# Redesigning a Helical Minibinder Against an Antitoxin

One phenylalanine on the target draws more of the binder's side chains than any other residue in this site. Nonpolar groups, the carbon chain of a lysine and even an acidic residue all lie against it. A tyrosine follows it directly in the sequence, and charged residues stand on either side of the pair.

The target is an antitoxin from a candidate bacterial phylum. Antitoxins are the proteins that neutralize a partner toxin.

Target sequence: MSTRKVSLAEAKNKLTELVRQVEAGEQVMITKRHKPAARLLSEAQYEQLQKKLAVAGLRALRKRFRSADLKGKEFYEEARRLLEERA

The binder is a minibinder of 93 residues, built mostly from helices.

Starting binder sequence: SPDFSPAELAEAIIEIWFKKGEESPAEGIDALISLLEEELEGDAKKSEIKEDIRFFIRALERYAPNASPETRARLKEIMDALREILKILESDD

In silico complex, binder last:
């Protein structure tokens, strides 16, 4: 999916169409004097960006506070087994 | 989750973490991070994920007073990092 580049003047004239396009999943960048100035995002695109940033933060946390050799999956499976025994 | 909510799983992870008698948060932290990553990469709504993060922070606060000073300091770092992630998801502050 490629980024559509539009001038500021074009964006002003076509805002409704551009909103429809980003809601459909297109990426839109607004240029000003031929330089990148802004991007238009749908609410869904913005939420996905927030989720990606949160994942990056979680991975940074993992690296700061644990050895890379530890496996949380086994710990998770033990927790699930404990809950199953109590059910 | 088909069988257990993320909150139920988080509570069990924290319980096992402290029950083992080891003050090594690494395995518990990795398990909690994996649970949150699974939610973020799945179809859970942002609001549901935020509530799970708030629950994880409260659960860690509940257990922290019984931990050694070293473990309490590491739990605070974890909780502060989770609060930063919560701000990312809120976008306002």
């Amino acid at each position: 999916m490629s980024t559509r580049k539009v001038s500021l003047a074009e964006a002003k004239n076509k805002l409704t169409e551009l909103v429809r396009q980003v809601e459909a999943g297109e990426q839109v960048m607004i240029t000003k004097r031929h330089k990148p100035a802004a991007r238009l995002l749908s609410e869904a695109q913005y939420e996905q960006l927030q989720k990606k940033l949160a994942v990056a933060g979680l991975r940074a946390l993992r690296k700061r506070f644990r050895s890379a050799d530890l496996k949380g999956k086994e710990f998770y499976e033990e927790a699930r087994r404990l809950l199953e025994e109590r059910a | 989750s088909p069988d257990f909510s993320p909150a139920e799983l988080a509570e069990a992870i924290i319980e096992i973490w402290f029950k083992k008698g080891e003050e090594s948060p690494a395995e518990g932290i990795d398990a909690l991070i994996s649970l949150l990553e699974e939610e973020l990469e799945g179809d859970a709504k942002k609001s549901e994920i935020k509530e799970d993060i708030r629950f994880f922070i409260r659960a860690l606060e509940r257990y922290a007073p019984n931990a050694s000073p070293e473990t309490r300091a590491r739990l605070k770092e974890i909780m502060d990092a989770l609060r930063e992630i919560l701000k990312i998801l809120e976008s306002d502050d």

The phenylalanine is Phe75 of the target, and its neighbor is Tyr76. In the starting model, binder helix 1 covers this pair along with target Ala79, Leu82 and Leu83. Helix 2 runs from Phe75 toward target Leu58, Leu61 and Arg62. Helix 4 covers target Phe65, Leu61 and Ala54. Structures and outcomes alike are computed here; nothing has been measured in a laboratory.

Each trial below alters the parent sequence, meaning the best design so far. The starting binder is the first parent.

## Trial 1: Leu9Gln

With Leu9Gln in place, the binder is predicted to match the parent sequence. Leu9 lies on helix 1, where it packs against target Tyr76, Arg80 and Leu83. Gln9 gives up that packing and forms a hydrogen bond to Tyr76 instead. A plausible reading is that the polar contact makes up for the lost nonpolar one, since tyrosine can take part in both. The parent stays as it was.

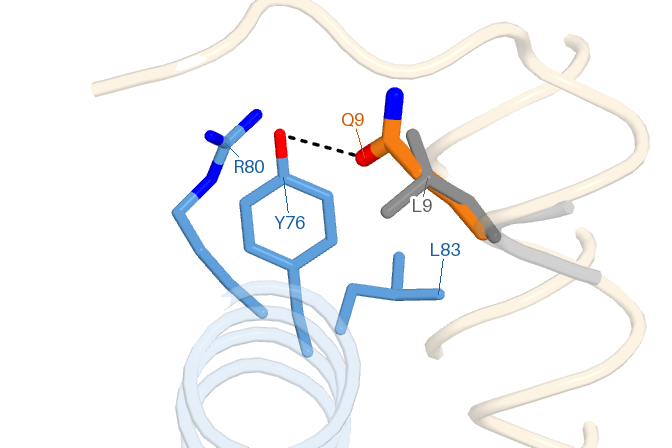
Leu9Gln, with the old side chain in gray, the new one in orange, and target residues Tyr76, Arg80 and Leu83 in blue. The close-ups each come from a single predicted structure, whose polar contacts are dashed; a bond that most other predictions lack is treated as absent in the text.

## Trial 2: Trp17Phe/Pro25Phe/Ala26Asp/Asp30Val

The modelling suggests that Trp17Phe/Pro25Phe/Ala26Asp/Asp30Val strengthens binding, and by a large margin. Trp17, on helix 1, packs on target Phe75, while Phe17 only grazes it. At the start of helix 2, Pro25 has no steady partner, and Phe25 makes light contact with target Phe65. Ala26 touches Phe65 and Leu70 weakly; Asp26 packs on Phe65.

The change at position 30 is the most striking. Asp30 forms salt bridges with target Arg62 and Arg66, and its side chain hydrogen-bonds to the backbone of Gly72. Val30 has none of these and lies lightly against Arg62, Leu70 and Gly72. The gain may mean that nonpolar surface suits this end of helix 2 better than the contacts suggest, but the four substitutions were made together and none can be credited alone. All four are carried forward.

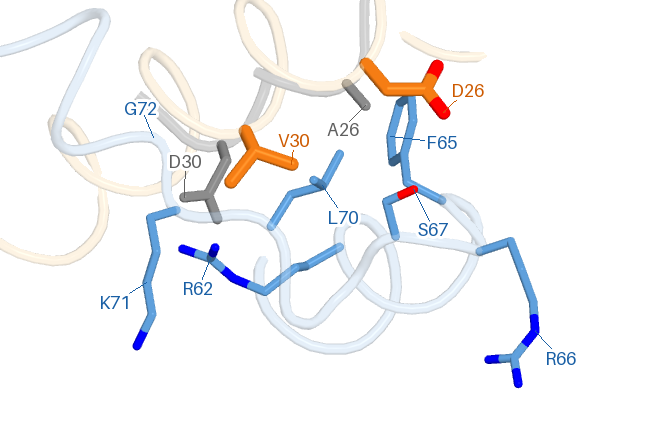
Asp30Val and Ala26Asp beside target residues Arg62, Phe65, Arg66, Ser67, Leu70, Lys71 and Gly72.

## Trial 3: Pro2Lys/Ile16Thr

For Pro2Lys/Ile16Thr, the predicted affinity is at parity with the parent sequence. Pro2, in the loop before helix 1, lightly touches target Arg80. Lys2 hydrogen-bonds to Arg80 through its backbone, so its charged side chain is not what makes that contact. Ile16, on helix 1, packs on target Phe75, Glu78, Ala79 and Leu82; the smaller Thr16 keeps only Phe75 and Glu78. Nearby, binder Ile13 picks up Tyr76 and binder Glu15 picks up Leu82. These gains may offset what threonine gives up. Neither substitution is kept.

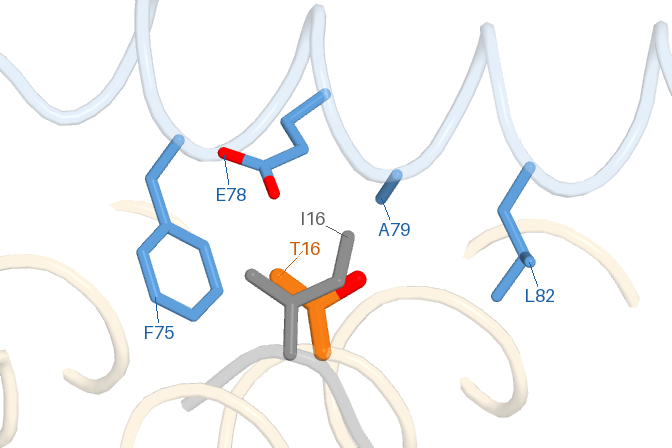
Ile16Thr beside target residues Phe75, Glu78, Ala79 and Leu82.

## Trial 4: Ile33Leu

Once Ile33Leu is made, the binder is expected to grip the target about as tightly as the parent sequence does. Ile33 sits on helix 2 and packs on target Leu58, Leu61, Arg62 and Phe65. Leu33 keeps Leu61 and Arg62 only. Around it, binder Leu40 takes up contact with Leu58, and binder Glu37 moves off Leu58 to pack on Arg59 and pair with its charge. Isoleucine and leucine are equally nonpolar and alike in size, which probably explains the even result. The parent keeps Ile33.

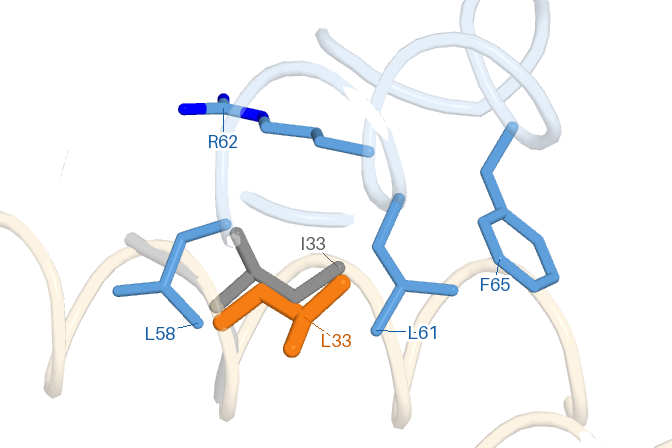
Ile33Leu beside target residues Leu58, Leu61, Arg62 and Phe65.

## Trial 5: Leu9Met/Ile16Leu/Leu36Phe/Leu40Glu

With Leu9Met/Ile16Leu/Leu36Phe/Leu40Glu in place, the binder is predicted to fall far short of the parent sequence. On helix 1, Met9 packs on target Tyr76, Ala79, Arg80 and Leu83, a broader set than Leu9 reaches. Leu16 loses only Leu82 from the contacts of Ile16. On helix 2, Phe36 merely brushes target Leu58, where Leu36 packs firmly. Leu40 packs on target Lys51, Ala54 and Val55, but Glu40 retains only Val55.

Placing a charge beside Ala54 and Val55 is a likely cost, though the trial cannot separate it from the other three changes. The parent is unchanged.

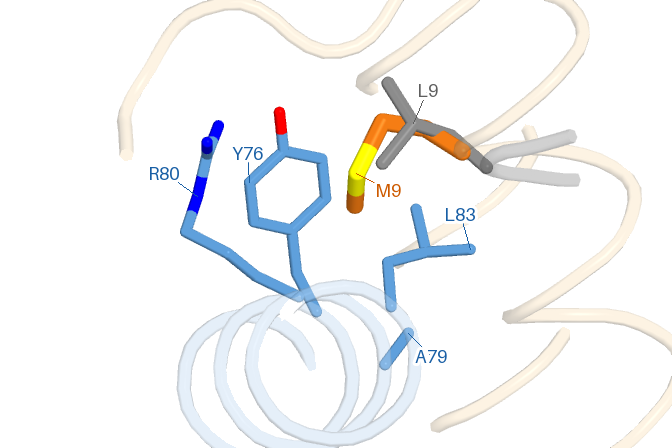
Leu9Met beside target residues Tyr76, Ala79, Arg80 and Leu83.

## Trial 6: Gly28Ala/Asp92Ala

The modelling suggests that Gly28Ala/Asp92Ala strengthens binding. Gly28, on helix 2, lightly touches target Phe75, and Ala28 packs on it. Asp92 lies in the loop near the end of the chain and has no steady target contact, before or after. Elsewhere, binder Ile13, Ala31 and Glu38 all gain packing on Tyr76, while Ser24 loses its packing on Phe75.

The added methyl group at position 28 gives Phe75 more nonpolar surface to meet, which may be part of the gain. Since the two substitutions came as a pair, the share owed to Asp92Ala is unknown. Both join the parent.

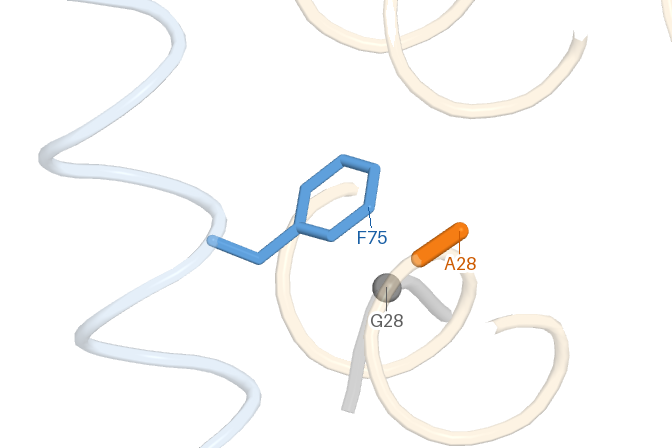
Gly28Ala beside target residue Phe75.

## Trial 7: Glu37Asp

For Glu37Asp, the predicted affinity is again at parity. Glu37, on helix 2, packs on target Leu58 and forms a salt bridge with target Arg62. Asp37 loses the Leu58 packing and pairs with Arg59 instead. Aspartate is shorter but carries the same negative charge, and with two arginines close by it can still find a partner; that probably keeps the result level. Glu37 remains in the parent.

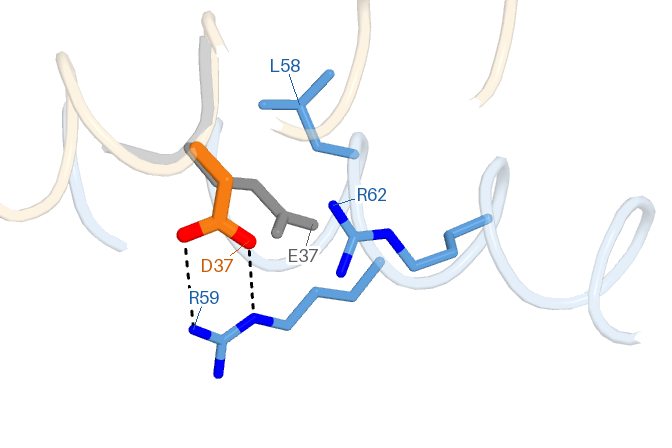
Glu37Asp beside target residues Leu58, Arg59 and Arg62.

## Trial 8: Ser34Thr

Once Ser34Thr is made, the binder is expected to grip the target more tightly than the parent sequence does. Ser34, on helix 2, hydrogen-bonds to target Arg62. Thr34 keeps that bond and also packs on target Tyr76. The one loss is distant: binder Phe4 no longer packs on Arg80.

Threonine is serine with an extra methyl group, so it can hold the polar contact while offering nonpolar surface to the tyrosine ring. That is the likely source of the gain, and here a single substitution accounts for it. Thr34 joins the parent.

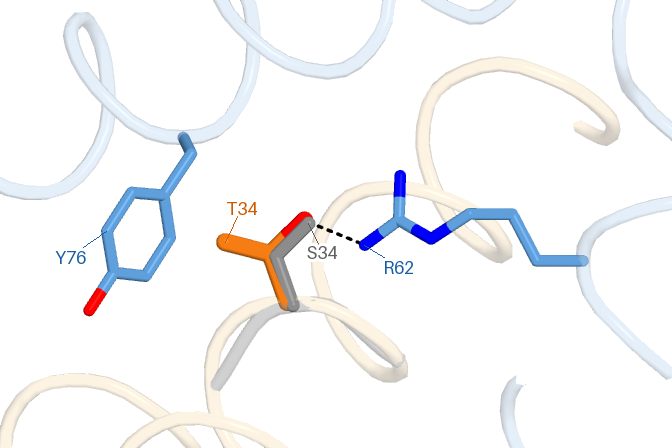
Ser34Thr beside target residues Arg62 and Tyr76.

## Trial 9: Ala12Leu/Ala31Glu/Leu36Tyr/Glu37Tyr

With Ala12Leu/Ala31Glu/Leu36Tyr/Glu37Tyr in place, the binder is predicted to do far worse than the parent sequence. The model does not settle on a reliable arrangement of the complex, so the new contacts cannot be read. The old ones can. Ala12, on helix 1, packs on target Ala79 and Leu83. On helix 2, Ala31 packs on Phe75 and Tyr76, Leu36 packs on Leu58, and Glu37 packs on Leu58 and pairs with Arg62.

All four replacements are bulkier than the residues they displace, and crowding is a reasonable suspicion. Which of them does the damage is not shown. The parent stands.

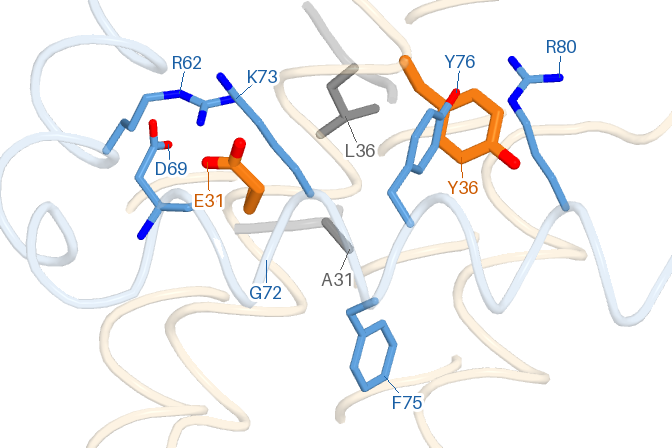
Ala31Glu and Leu36Tyr laid onto the parent's pose, beside target residues Arg62, Asp69, Gly72, Lys73, Phe75, Tyr76 and Arg80.

## Trial 10: Ile13Val/Phe17Leu

The modelling suggests that Ile13Val/Phe17Leu weakens binding. Ile13, on helix 1, packs on target Phe75 and Tyr76; Val13 keeps only Phe75. Position 17 grazes Phe75 with either side chain. Binder Thr34 and Glu38 also lose their packing on Tyr76, and Phe25 loses Phe65, while binder Leu9 gains Tyr76 and Leu40 gains Leu58.

Valine is smaller than isoleucine, so it may leave Tyr76 less well covered. The pair was not split, and Phe17Leu may contribute too. Neither is kept.

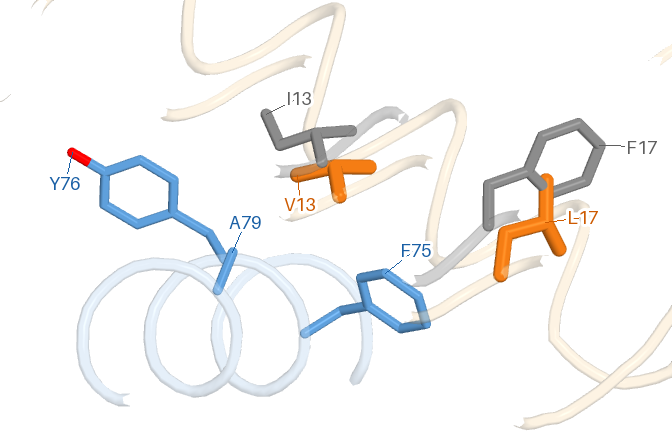
Ile13Val and Phe17Leu beside target residues Phe75, Tyr76 and Ala79.

## Trial 11: Ile85Leu

For Ile85Leu, the predicted affinity is at parity with the parent sequence. Ile85, on helix 4, packs on target Ala54 and Leu58, and Leu85 packs on the same two residues. One nonpolar side chain replaces another of the same size, and the contacts and the outcome agree that little changes. The parent retains Ile85.

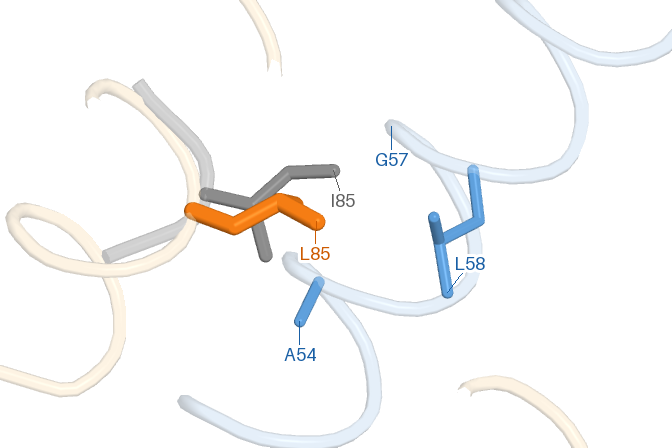
Ile85Leu beside target residues Ala54, Gly57 and Leu58.

## Trial 12: Ile13Tyr/Lys20Glu/Ile29Val/Ile85Met

Once Ile13Tyr/Lys20Glu/Ile29Val/Ile85Met is made, the binder is expected to grip the target far more loosely than the parent sequence does. On helix 1, Tyr13 keeps target Phe75 but trades Tyr76 for Ala79. Lys20 forms a salt bridge with target Glu78, and Glu20 puts a second negative charge close to it. Val29 on helix 2 still packs on Phe65, and Met85 on helix 4 still packs on Ala54 and Leu58.

Turning an attraction into a repulsion at position 20 is the clearest likely cost, but it was never tested apart from the other three. None is carried forward.

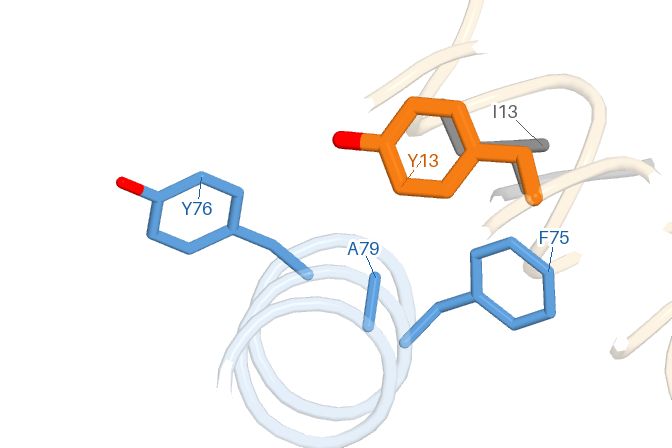
Ile13Tyr beside target residues Phe75, Tyr76 and Ala79.

## Trial 13: Phe25Trp

With Phe25Trp in place, the binder is predicted to fall far below the parent sequence. Phe25, at the start of helix 2, packs on target Phe65, and so does Trp25. The only listed loss is elsewhere, where binder Ile13 no longer packs on Tyr76. These contacts do not explain so large a drop. Tryptophan is bigger than phenylalanine, and the space here may not admit it. Phe25 stays.

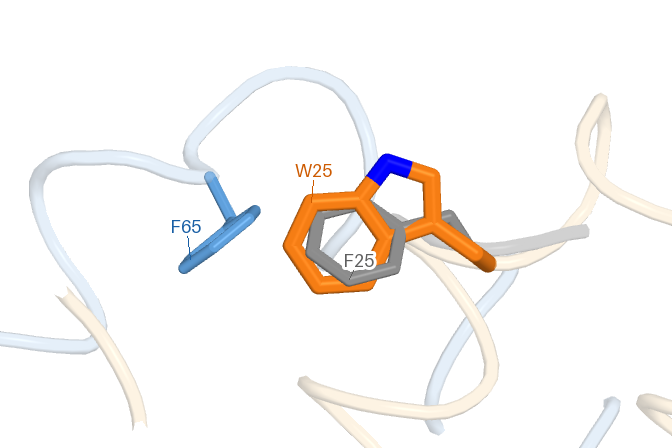
Phe25Trp beside target residue Phe65.

## Trial 14: Leu35Glu

The modelling suggests that Leu35Glu weakens binding. Leu35, on helix 2, packs on target Tyr76, and Glu35 still does. Meanwhile binder Glu38 loses its own packing on Tyr76, and Phe25 loses Phe65. Contact is kept but its character changes: a charged group probably suits the face of an aromatic ring less well than a nonpolar one. Leu35 stays in the parent.

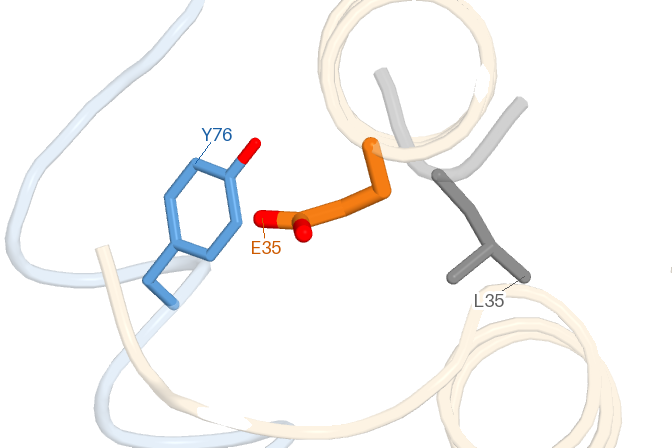
Leu35Glu beside target residue Tyr76.

## Trial 15: Ala31Ile

For Ala31Ile, the predicted change is a loss of affinity. Ala31, on helix 2, packs on target Phe75 and Tyr76. Ile31 keeps both and adds Gly72, so its own contacts look better. The neighbors tell another story: binder Ile13 loses Tyr76, Glu27 loses Phe75 and Val30 loses Gly72, although Leu9, Phe17 and Lys20 gain packing. The larger side chain may be crowding a place that fits alanine. The parent keeps Ala31.

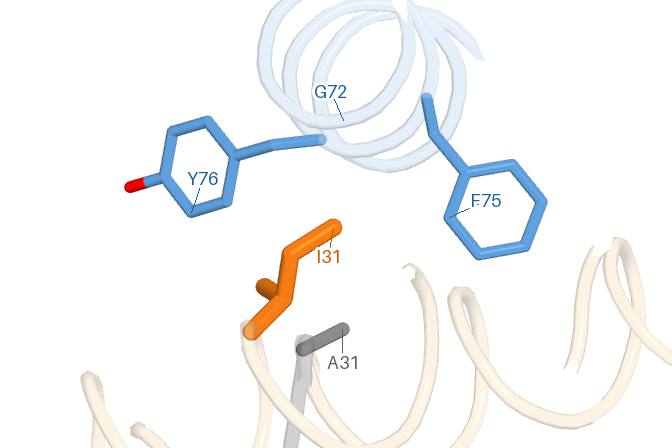
Ala31Ile beside target residues Gly72, Phe75 and Tyr76.

## Trial 16: Leu9Glu/Phe17Tyr/Lys46Ile/Arg74Ile

Once Leu9Glu/Phe17Tyr/Lys46Ile/Arg74Ile is made, the binder is expected to grip the target more loosely than the parent sequence does. On helix 1, Glu9 hydrogen-bonds to target Tyr76, forms a salt bridge with Arg80 and keeps Leu83, while Tyr17 grazes Phe75 much as Phe17 does. On helix 3, Ile46 gives up the hydrogen bond of Lys46 to Gln50 but packs on Glu47, Gln50 and Lys51. On helix 4, Ile74 packs on Phe65, which Arg74 hardly reaches.

Much of this looks favorable, so the new contacts do not explain the loss. Packing does disappear elsewhere, at binder Ile13, Phe25 and Ile88. The parent is unchanged.

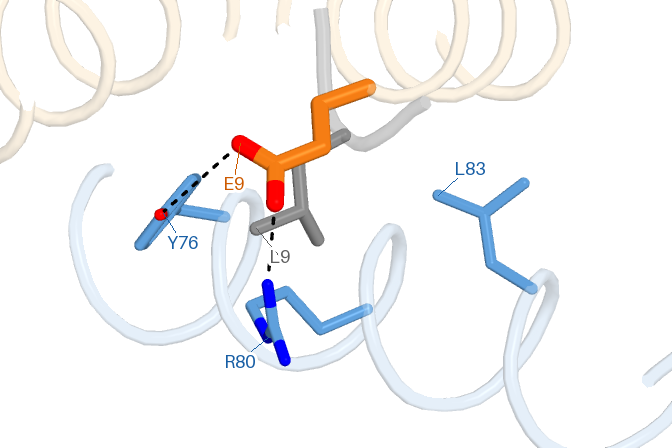
Leu9Glu beside target residues Tyr76, Arg80 and Leu83.

## Trial 17: Ser24Thr

With Ser24Thr in place, the binder is predicted to match the parent sequence. Position 24 lies in the loop before helix 2, and serine and threonine both touch target Phe75 only lightly. Binder Ile13 loses its packing on Phe75, with no visible effect on the outcome. The extra methyl group probably finds too little to press against here. Ser24 remains.

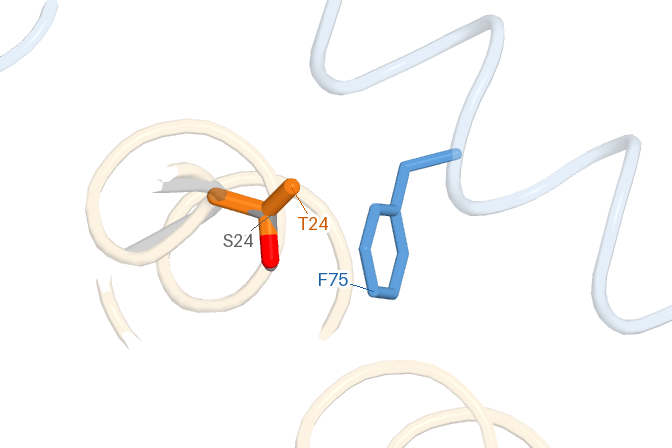
Ser24Thr beside target residue Phe75.

## The final sequence

The best design carries Trp17Phe, Pro25Phe, Ala26Asp, Gly28Ala, Asp30Val, Ser34Thr and Asp92Ala. Its predicted binding is far better than that of the starting binder.

Final binder sequence: SPDFSPAELAEAIIEIFFKKGEESFDEAIVALITLLEEELEGDAKKSEIKEDIRFFIRALERYAPNASPETRARLKEIMDALREILKILESAD

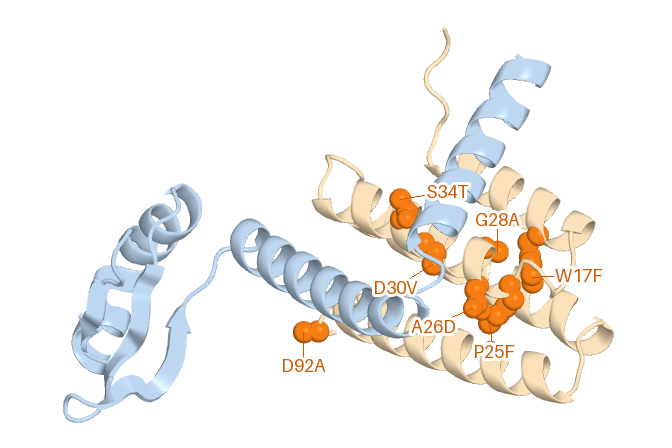
The whole final complex, with the target in pale blue, the binder in pale orange, and the side chains that differ from the start as orange spheres.

## What this target wants from a binder

The predictions favor a snug, mostly nonpolar cover over target Phe75 and Tyr76. Position 31 should stay small: isoleucine alone costs affinity, and glutamate appears in a failing group. Position 35 should stay nonpolar, since glutamate alone does harm. Position 34 is best as threonine, which serves Arg62 and Tyr76 together. Isoleucine at 13 looks worth keeping, although valine and tyrosine were tried there only in company. Alanine at 28 is favored with similar caution.

Around target Phe65, phenylalanine at 25 is clearly preferred to tryptophan. Valine at 30 came in with a strongly improved group, a reminder that visible salt bridges do not guarantee a better prediction.

Toward target Ala54, Leu58 and Leu61, the need is for nonpolar side chains, and their exact shape matters less. Leucine does as well as isoleucine at 33 and 85. Leucine at 40 seems better left alone, as glutamate there belonged to a losing group.

Charge belongs at the rim, matched to its partner. An acid at 37 can pair with Arg59 or Arg62, and either length serves. Lysine at 20 faces Glu78, where an acid would be expected to repel. Glu15 and Glu41 pair with Arg86 and Arg59 in the final model, but no trial tests them. Position 9 accepts glutamine without loss, so the edge near Tyr76 and Arg80 tolerates some polarity.

What to avoid, on these predictions, is bulk at position 31, a larger aromatic at 25, and negative charge against Tyr76 at 35 or, more tentatively, near Glu78.